Side-chain choices in an antibody Fv against a DUF5071 domain-containing protein

The target is a DUF5071 domain-containing protein: MDIKKLIPKHKDDQEVIAGLKKLSFEQLEPIIPELLVWLQDANWPIARPVADILKPFADRIVPEIIKILKTNDGEWKRRILMSLARSTTDPLLLNEIERIAKFPSRDEIEDEVNLEAIAILNGEYK

The starting Fv, with heavy (HC) and light (LC) chains each numbered sequentially, is: VH: QVQLVQSGAEVKKPGASVKVSCKASGYGLIRLNIHWVRQAPGQGLEWMGYINMNKKKAKYNEKFKGKATMTSDTSASTAYMELSSLRSDDTAVYYCARTDVFDIGEFYWGQGTTVTVSS VL: DIVMTQSPSTLSASVGDRVTITCKASQSIYDDLAWYQQKPGKAPKLLISDASTLESGVPSRFSGSGSGTEFTLTISSLQPDDFATYFCQQSFGYPITFGQGTKLEIK

Predicted structure:
């Protein structure tokens, strides 16, 4: 199967969602970065379905999540924390969440990424 | 591989505006940020900001807010940078450069567009 | 803003020489540093990413090292094609900033 055909092509590409839901992590792994791109804007119709597909595997994609948390895209960072990080036990991801809570960058303040990080660290989603 | 081709040189008078284009060709455009960098004659490189091509959303170096406007036309795979209220010290080469949305420090540059502002 | 300071500003050297250019950051940028080569009238070209990763197609005489606040670009045996201006660039914080450049000239 050509997994690249299941990469969403635009914000309204609902047709691929059913196919993605059937896949194991091993099958999804090559396209994880492209799937994460579709979380950049919460208003995109496929953002929530794609987040739901990735959520069970969140602690297995920590390197990709940390790359996003190091960008200047506060909205993307906030959606990543809300969708994928609220139940994390990964020590590297928790360390980056702590950095955001204590020493937020400008984009992290503007998009309230620091508030989401504080909520995670305070156990508000347990 | 994504290639960047910029619009041609411009000569403008003070007070005018200029719009430079940067056309991206290739696949992978959903992961594309287009940065704008200026280089005045004999000077170093100065980052102006970027636009996320998929979101159509720009982020600016504070220095250039109000001076530069970054936009995109996703259907044409083209980014634009417009400079307003041109002054002679806006004379420079303006580069577009691409990064992957995940790898924000690896710039691959267009050929540059010379903007000359003179009376 | 994170200030990137290169030294020297100008370097005169001969073909076959080993040269070293340094770049100092005003705060830790971990390894979020790139090196670019620029020849007159041309766009910058990526040489090194992540402080030490050589870009595909770049000759192995180029190398990068360092982390934190101090970084080095080394050319082990200069070739005629290497006479250019070199820039470091940090991507740890916004705005993205470049060093002022080091012009490598024929002695």
């Amino acid at each position: 199967m050509d997994i690249k055909k299941l990469i969403p092509k635009h914000k309204d590409d609902q047709e691929v969602i059913a196919g993605l839901k059937k896949l194991s992590f091993e099958q999804l792994e090559p396209i994880i970065p492209e799937l994460l791109v579709w979380l950049q804007d919460a208003n995109w119709p496929i953002a929530r379905p794609v987040a739901d597909i990735l959520k069970p595997f969140a602690d297995r994609i920590v390197p990709e999540i940390i790359k996003i948390l190091k960008t200047n895209d506060g909205e993307w960072k906030r959606r990543i924390l809300m969708s994928l990080a609220r139940s994390t036990t990964d020590p590297l991801l928790l360390n980056e969440i702590e950095r955001i809570a204590k020493f937020p960058s400008r984009d992290e303040i503007e998009d309230e990424v620091n508030l989401e990080a504080i909520a995670i660290l305070n156990g508000e989603y347990k | 591989q994504v290639q960047l081709v910029q619009s041609g040189a411009e000569v403008k008078k003070p007070g005018a505006s200029v719009k430079v284009s940067c056309k991206a060709s290739g696949y992978g455009l959903i992961r594309l940020n287009i940065h704008w960098v200026r280089q005045a004659p004999g000077q170093g490189l100065e980052w102006m900001g970027y636009i996320n091509m998929n979101k159509k959303k720009a982020k600016y170096n504070e220095k250039f807010k109000g001076k530069a406007t970054m936009t995109s036309d996703t259907s044409a795979s083209t980014a634009y940078m417009e400079l307003s209220s041109l002054r002679s010290d806006d004379t420079a080469v303006y580069y577009c450069a691409r990064t992957d949305v995940f790898d924000i420090g690896e710039f691959y540059w267009g050929q540059g567009t010379t903007v000359t502002v003179s009376s | 803003d994170i200030v990137m300071t290169q030294s020297p500003s100008t370097l005169s050297a001969s073909v076959g020489d080993r040269v070293t250019i340094t770049c100092k950051a005003s705060q830790s940028i971990y390894d979020d540093l790139a090196w670019y080569q620029q020849k007159p009238g041309k766009a910058p070209k990526l040489l090194i990413s992540d402080a030490s990763t050589l870009e595909s197609g770049v000759p192995s005489r180029f190398s990068g090292s360092g982390s934190g606040t101090e970084f080095t670009l080394t050319i082990s045996s200069l070739q005629p094609d290497d006479f250019a201006t070199y820039f470091c660039q940090q991507s740890f914080g916004y705005p993205i900033t470049f060093g002022q450049g080091t012009k490598l000239e024929i002695k």

Every structure and change in binding described here is a computational prediction that has not been checked by measurement.

The first mutant carries HC F102W, replacing a ring that rests against target P33, L36, K67, I68 and W76. Placed in the starting Fv, it shifts predicted binding very unfavorably. The model finds no reliable pose, so we can only infer that the larger indole does not fit.

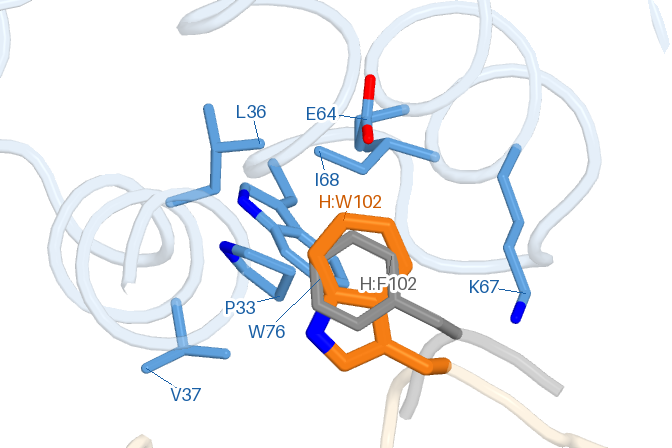
HC F102W near target P33, K67, I68 and W76, with the old side chain gray, the new one orange and the target residues blue. These views use one predicted model apiece and draw its polar contacts as dashes; the text counts only contacts that most of the models share.

The next mutant combines HC I30H, N54F, K59L and V101M. HC I30 touches target E34, V37 and W38, HC N54 touches target W38, HC K59 hydrogen-bonds to the target N72 backbone, and HC V101 meets target W76. Think of this set as a large downgrade to predicted binding. No dependable complex emerges, and no single substitution can be blamed.

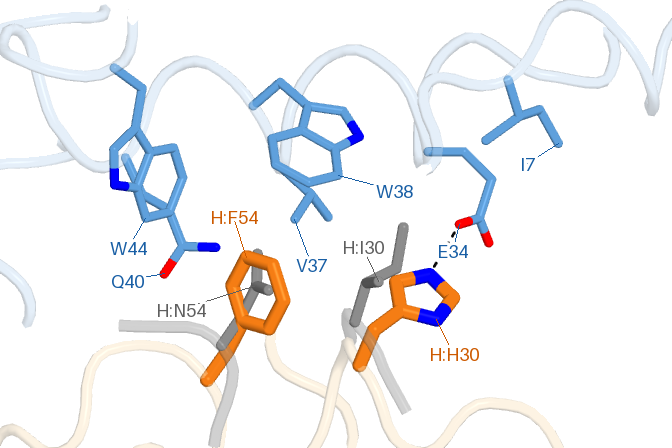
HC I30H and N54F near target E34, V37, W38 and W44.

Now take HC V101L alone, at the valine against target W76. For this mutant, computed affinity declines sharply. The pose is again uncertain. Leucine is also hydrophobic, so its extra length or different branching is the likely problem.

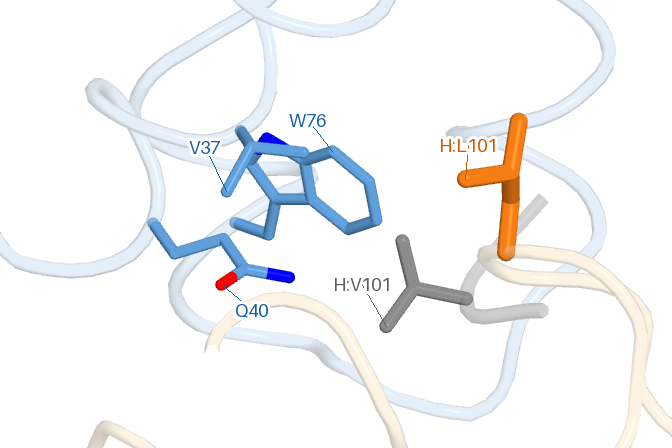
HC V101L, laid onto the earlier design's pose, near target V37, Q40 and W76.

Consider HC N54M with LC D31N, D32E and Y94N. HC N54 contacts target W38 and LC Y94 contacts target N72, while neither aspartate has a steady partner. Together they are a predicted improvement, and this mutant becomes the parent sequence, on which further substitutions are made. HC M54 lies against target W44, LC E32 and N94 graze target K70 and R106 respectively, and LC N31 stays free. HC I30 also reaches target W44, and its backbone and HC N52 hydrogen-bond to target Q40. Covering the tryptophan and pairing the glutamine may outweigh lost packing at target E34 and L36.

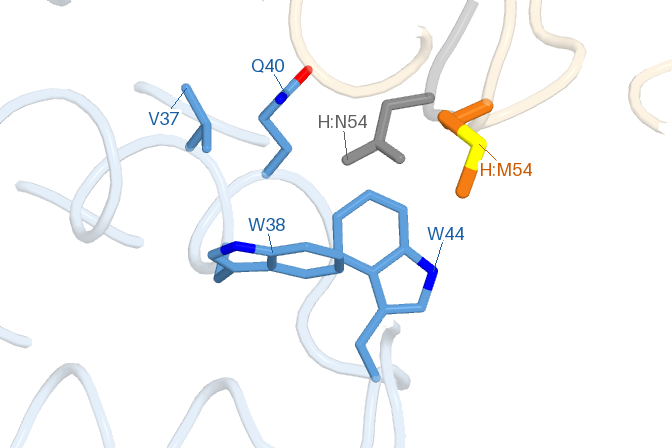
HC N54M near target W38, Q40 and W44.

LC G93S adds a side chain where there is no stable target contact. In this mutant, modelled recognition of the target is better, and the substitution is kept. The serine hydrogen-bonds to the target R106 backbone, plausibly anchoring its loop. Elsewhere, HC K55 and K57 engage target D41, while HC Y50 and K59 release target N72.

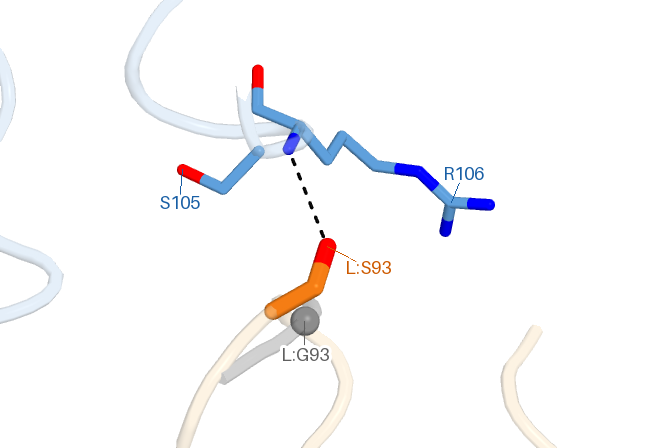
LC G93S near target S105 and R106, with the old binder laid onto the new pose.

Next come HC F102Y, HC I104P and LC Y30F. HC F102 sits among target P33, V37, K67, I68 and W76, HC I104 against target T71 and N72, and LC Y30 against target R99. Placed in the parent sequence, they shift predicted binding favorably, and all are carried forward. These contacts persist, HC Y102 adds a hydrogen bond to the target P33 backbone, and HC K59 gains a salt bridge to target E110. The hydroxyl may secure the ring and proline may stiffen the loop, but their contributions are not separated.

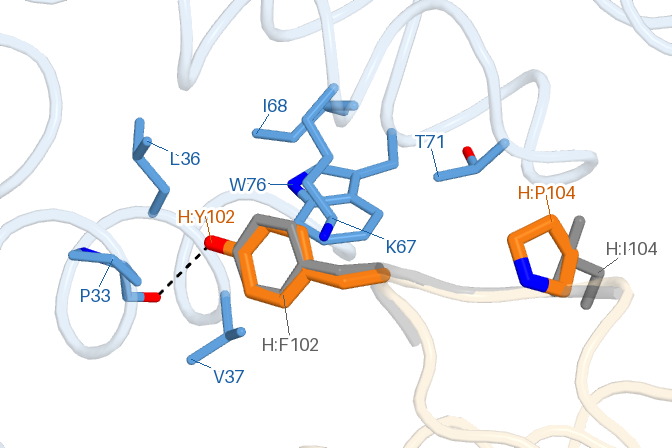
HC F102Y and I104P near target P33, K67, T71 and W76.

Another mutant joins HC N52R and K55V to LC F92H and S93M. HC N52 hydrogen-bonds to target Q40, while HC K55 lies along target Q40, D41 and W44 and pairs with D73 and E75. Both LC residues touch target S105, and the serine bonds to the target R106 backbone. Think of this combination as a predicted downgrade. HC R52 takes over the salt bridges, but HC V55 keeps only target W44, LC H92 just brushes target N72, and LC M93 meets target R106 without a hydrogen bond. The lost polar contacts probably matter.

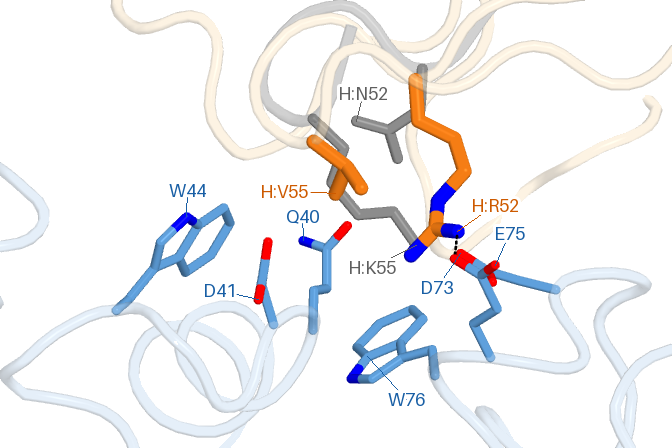
HC K55V and N52R near target Q40, W44, D73 and E75.

LC I96T alters a residue that only skims target N72. Computed affinity holds about steady, and the parent sequence is retained. Threonine makes no lasting contact, suggesting a peripheral position. The links from HC K59 to target E110 and LC N94 to target N72 disappear at little apparent cost.

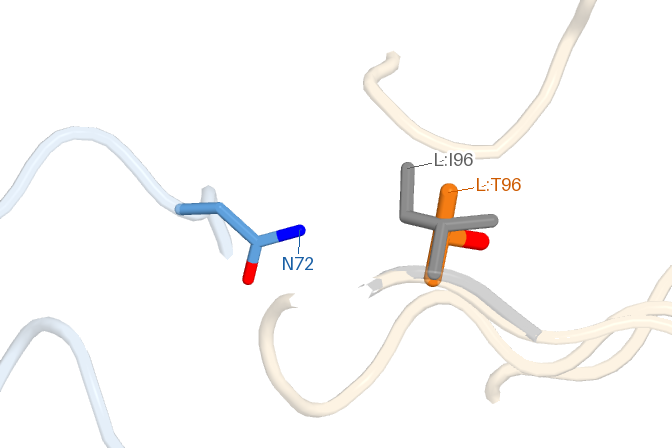
LC I96T near target N72.

Now consider HC M53R and M54F with LC E32N and P95L. HC M53 has no steady partner, HC M54 touches target W44, and the LC residues graze target K70 and R106 respectively. Introduced together, they are a setback for predicted binding. HC F54 spans target W38 and W44, and LC L95 settles against target R106, but HC I30 and N52 lose their hydrogen bonds to target Q40. Added packing seems a poor exchange for those bonds.

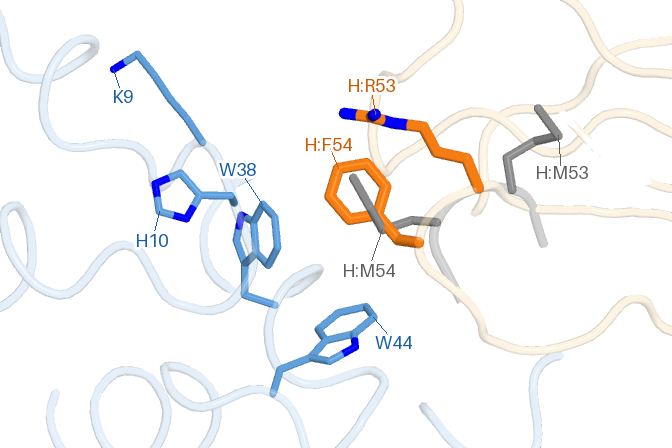
HC M54F and M53R near target K9, H10, W38 and W44.

HC M54F and LC P95L also appear with HC G105S and LC F92N. The first two start from the same contacts, HC G105 has no steady contact, and LC F92 rests on target S105. In this mutant, modelled recognition is much poorer. HC F54 again spans both tryptophans and LC L95 grazes target R106, but neither HC S105 nor LC N92 engages, and HC P104 leaves target T71. Losing the LC F92 ring may contribute.

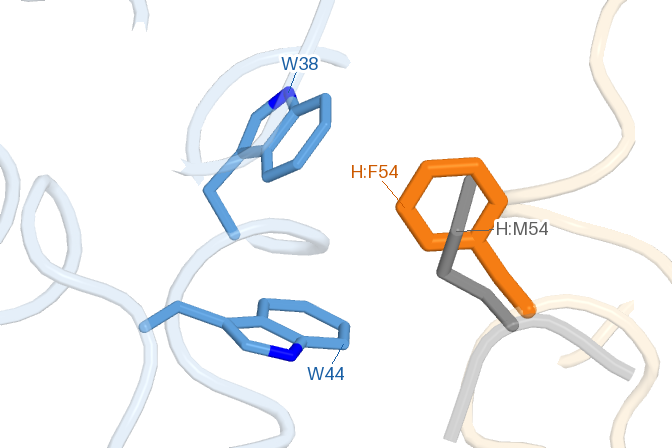
HC M54F near target W38 and W44.

Take HC P104I with LC F92S and S93G. The proline contacts target T71 and N72, and the LC pair holds target S105 and R106. In the parent sequence, these substitutions shift predicted binding very unfavorably. HC I104 keeps only target T71, both LC positions disengage, and salt bridges to target D41, E110 and D111 vanish. The smaller LC residues probably cannot hold this edge of the interface.

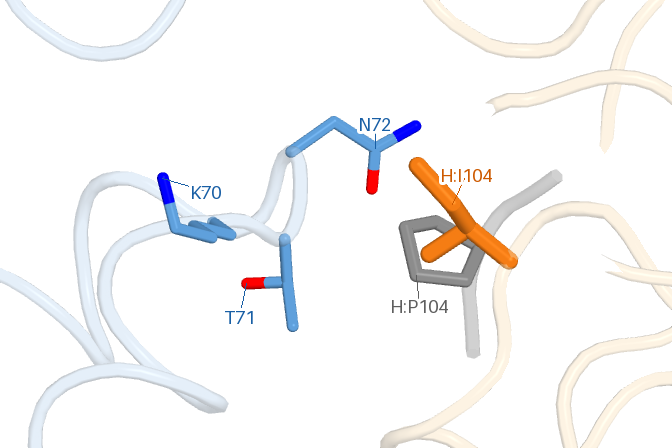
HC P104I near target K70, T71 and N72.

LC F92S and S93G are next paired with HC M54N and LC E32D, at residues that touch target W44 and graze target K70 respectively. Think of this set as a large downgrade to expected binding. HC N54 contacts target W38 and W44, LC D32 is free, and LC S92 and G93 merely brush target N72. HC I30 moves from target V37, Q40 and W44 toward E34. The shared LC pair is again a suspect, although it is never tested alone.

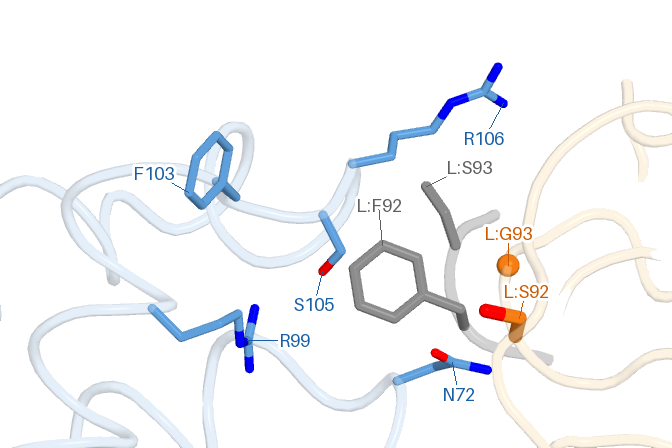
LC F92S and S93G near target N72, S105 and R106.

HC Y102N replaces the tyrosine that bonds to the target P33 backbone and nestles among V37, K67, I68 and W76. For this mutant, predicted affinity declines. Asparagine retains only target K67 and is presumably too small and polar for this largely hydrophobic pocket.

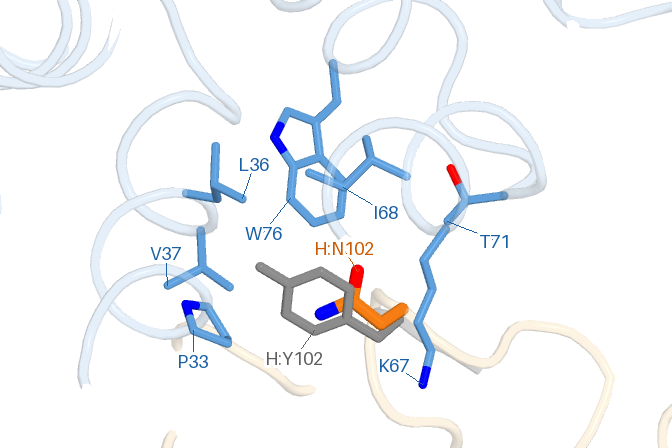
HC Y102N near target P33, V37, K67, I68 and W76.

HC Y102I changes the same pocket residue, alongside HC V101I and LC N94D. HC V101 touches target Q40 and W76, and LC N94 hydrogen-bonds to target N72 and, through its backbone, R106. Introduced together, they are a predicted setback. HC I101 contacts target V37 and W76, HC I102 loses target P33 and V37, and LC D94 keeps only the backbone bond. Isoleucine likely lacks the reach of tyrosine, though the other substitutions may share the cost.

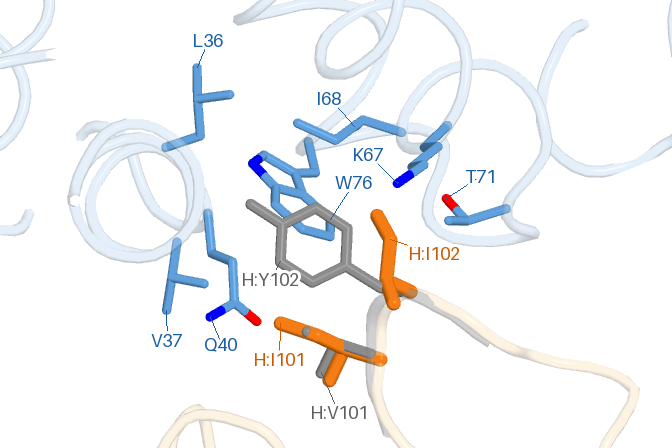
HC Y102I and V101I near target V37, Q40, K67 and W76.

The best design, predicted to bind far better than the start, carries HC N54M, F102Y and I104P with LC Y30F, D31N, D32E, G93S and Y94N: VH: QVQLVQSGAEVKKPGASVKVSCKASGYGLIRLNIHWVRQAPGQGLEWMGYINMMKKKAKYNEKFKGKATMTSDTSASTAYMELSSLRSDDTAVYYCARTDVYDPGEFYWGQGTTVTVSS VL: DIVMTQSPSTLSASVGDRVTITCKASQSIFNELAWYQQKPGKAPKLLISDASTLESGVPSRFSGSGSGTEFTLTISSLQPDDFATYFCQQSFSNPITFGQGTKLEIK

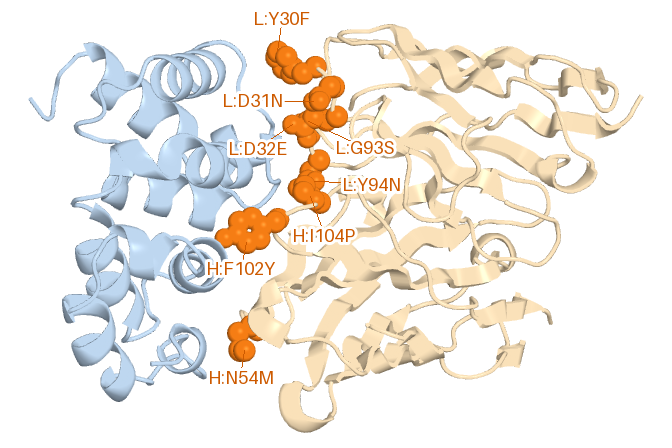
The final complex, with the target pale blue, the binder pale orange and side chains that differ from the start as orange spheres.

Against this target, the predictions favor a single aromatic ring at HC 102, with tyrosine able to bond to the target P33 backbone, and a compact valine at HC 101 beside target W76. The favored design covers target W44 with HC I30 and M54, hydrogen-bonds to target Q40 through HC N52, and meets the target's acidic residues with HC K55, K57 and K59. Along target S105 and R106, serine at LC 93 helps on its own, while support for LC F92 comes only from combined substitutions.

The predictions argue against tryptophan or asparagine at HC 102 and leucine at HC 101. Less directly, they discourage phenylalanine at HC 54, shrinking LC 92 and 93 together, and trading hydrogen bonds for extra bulk.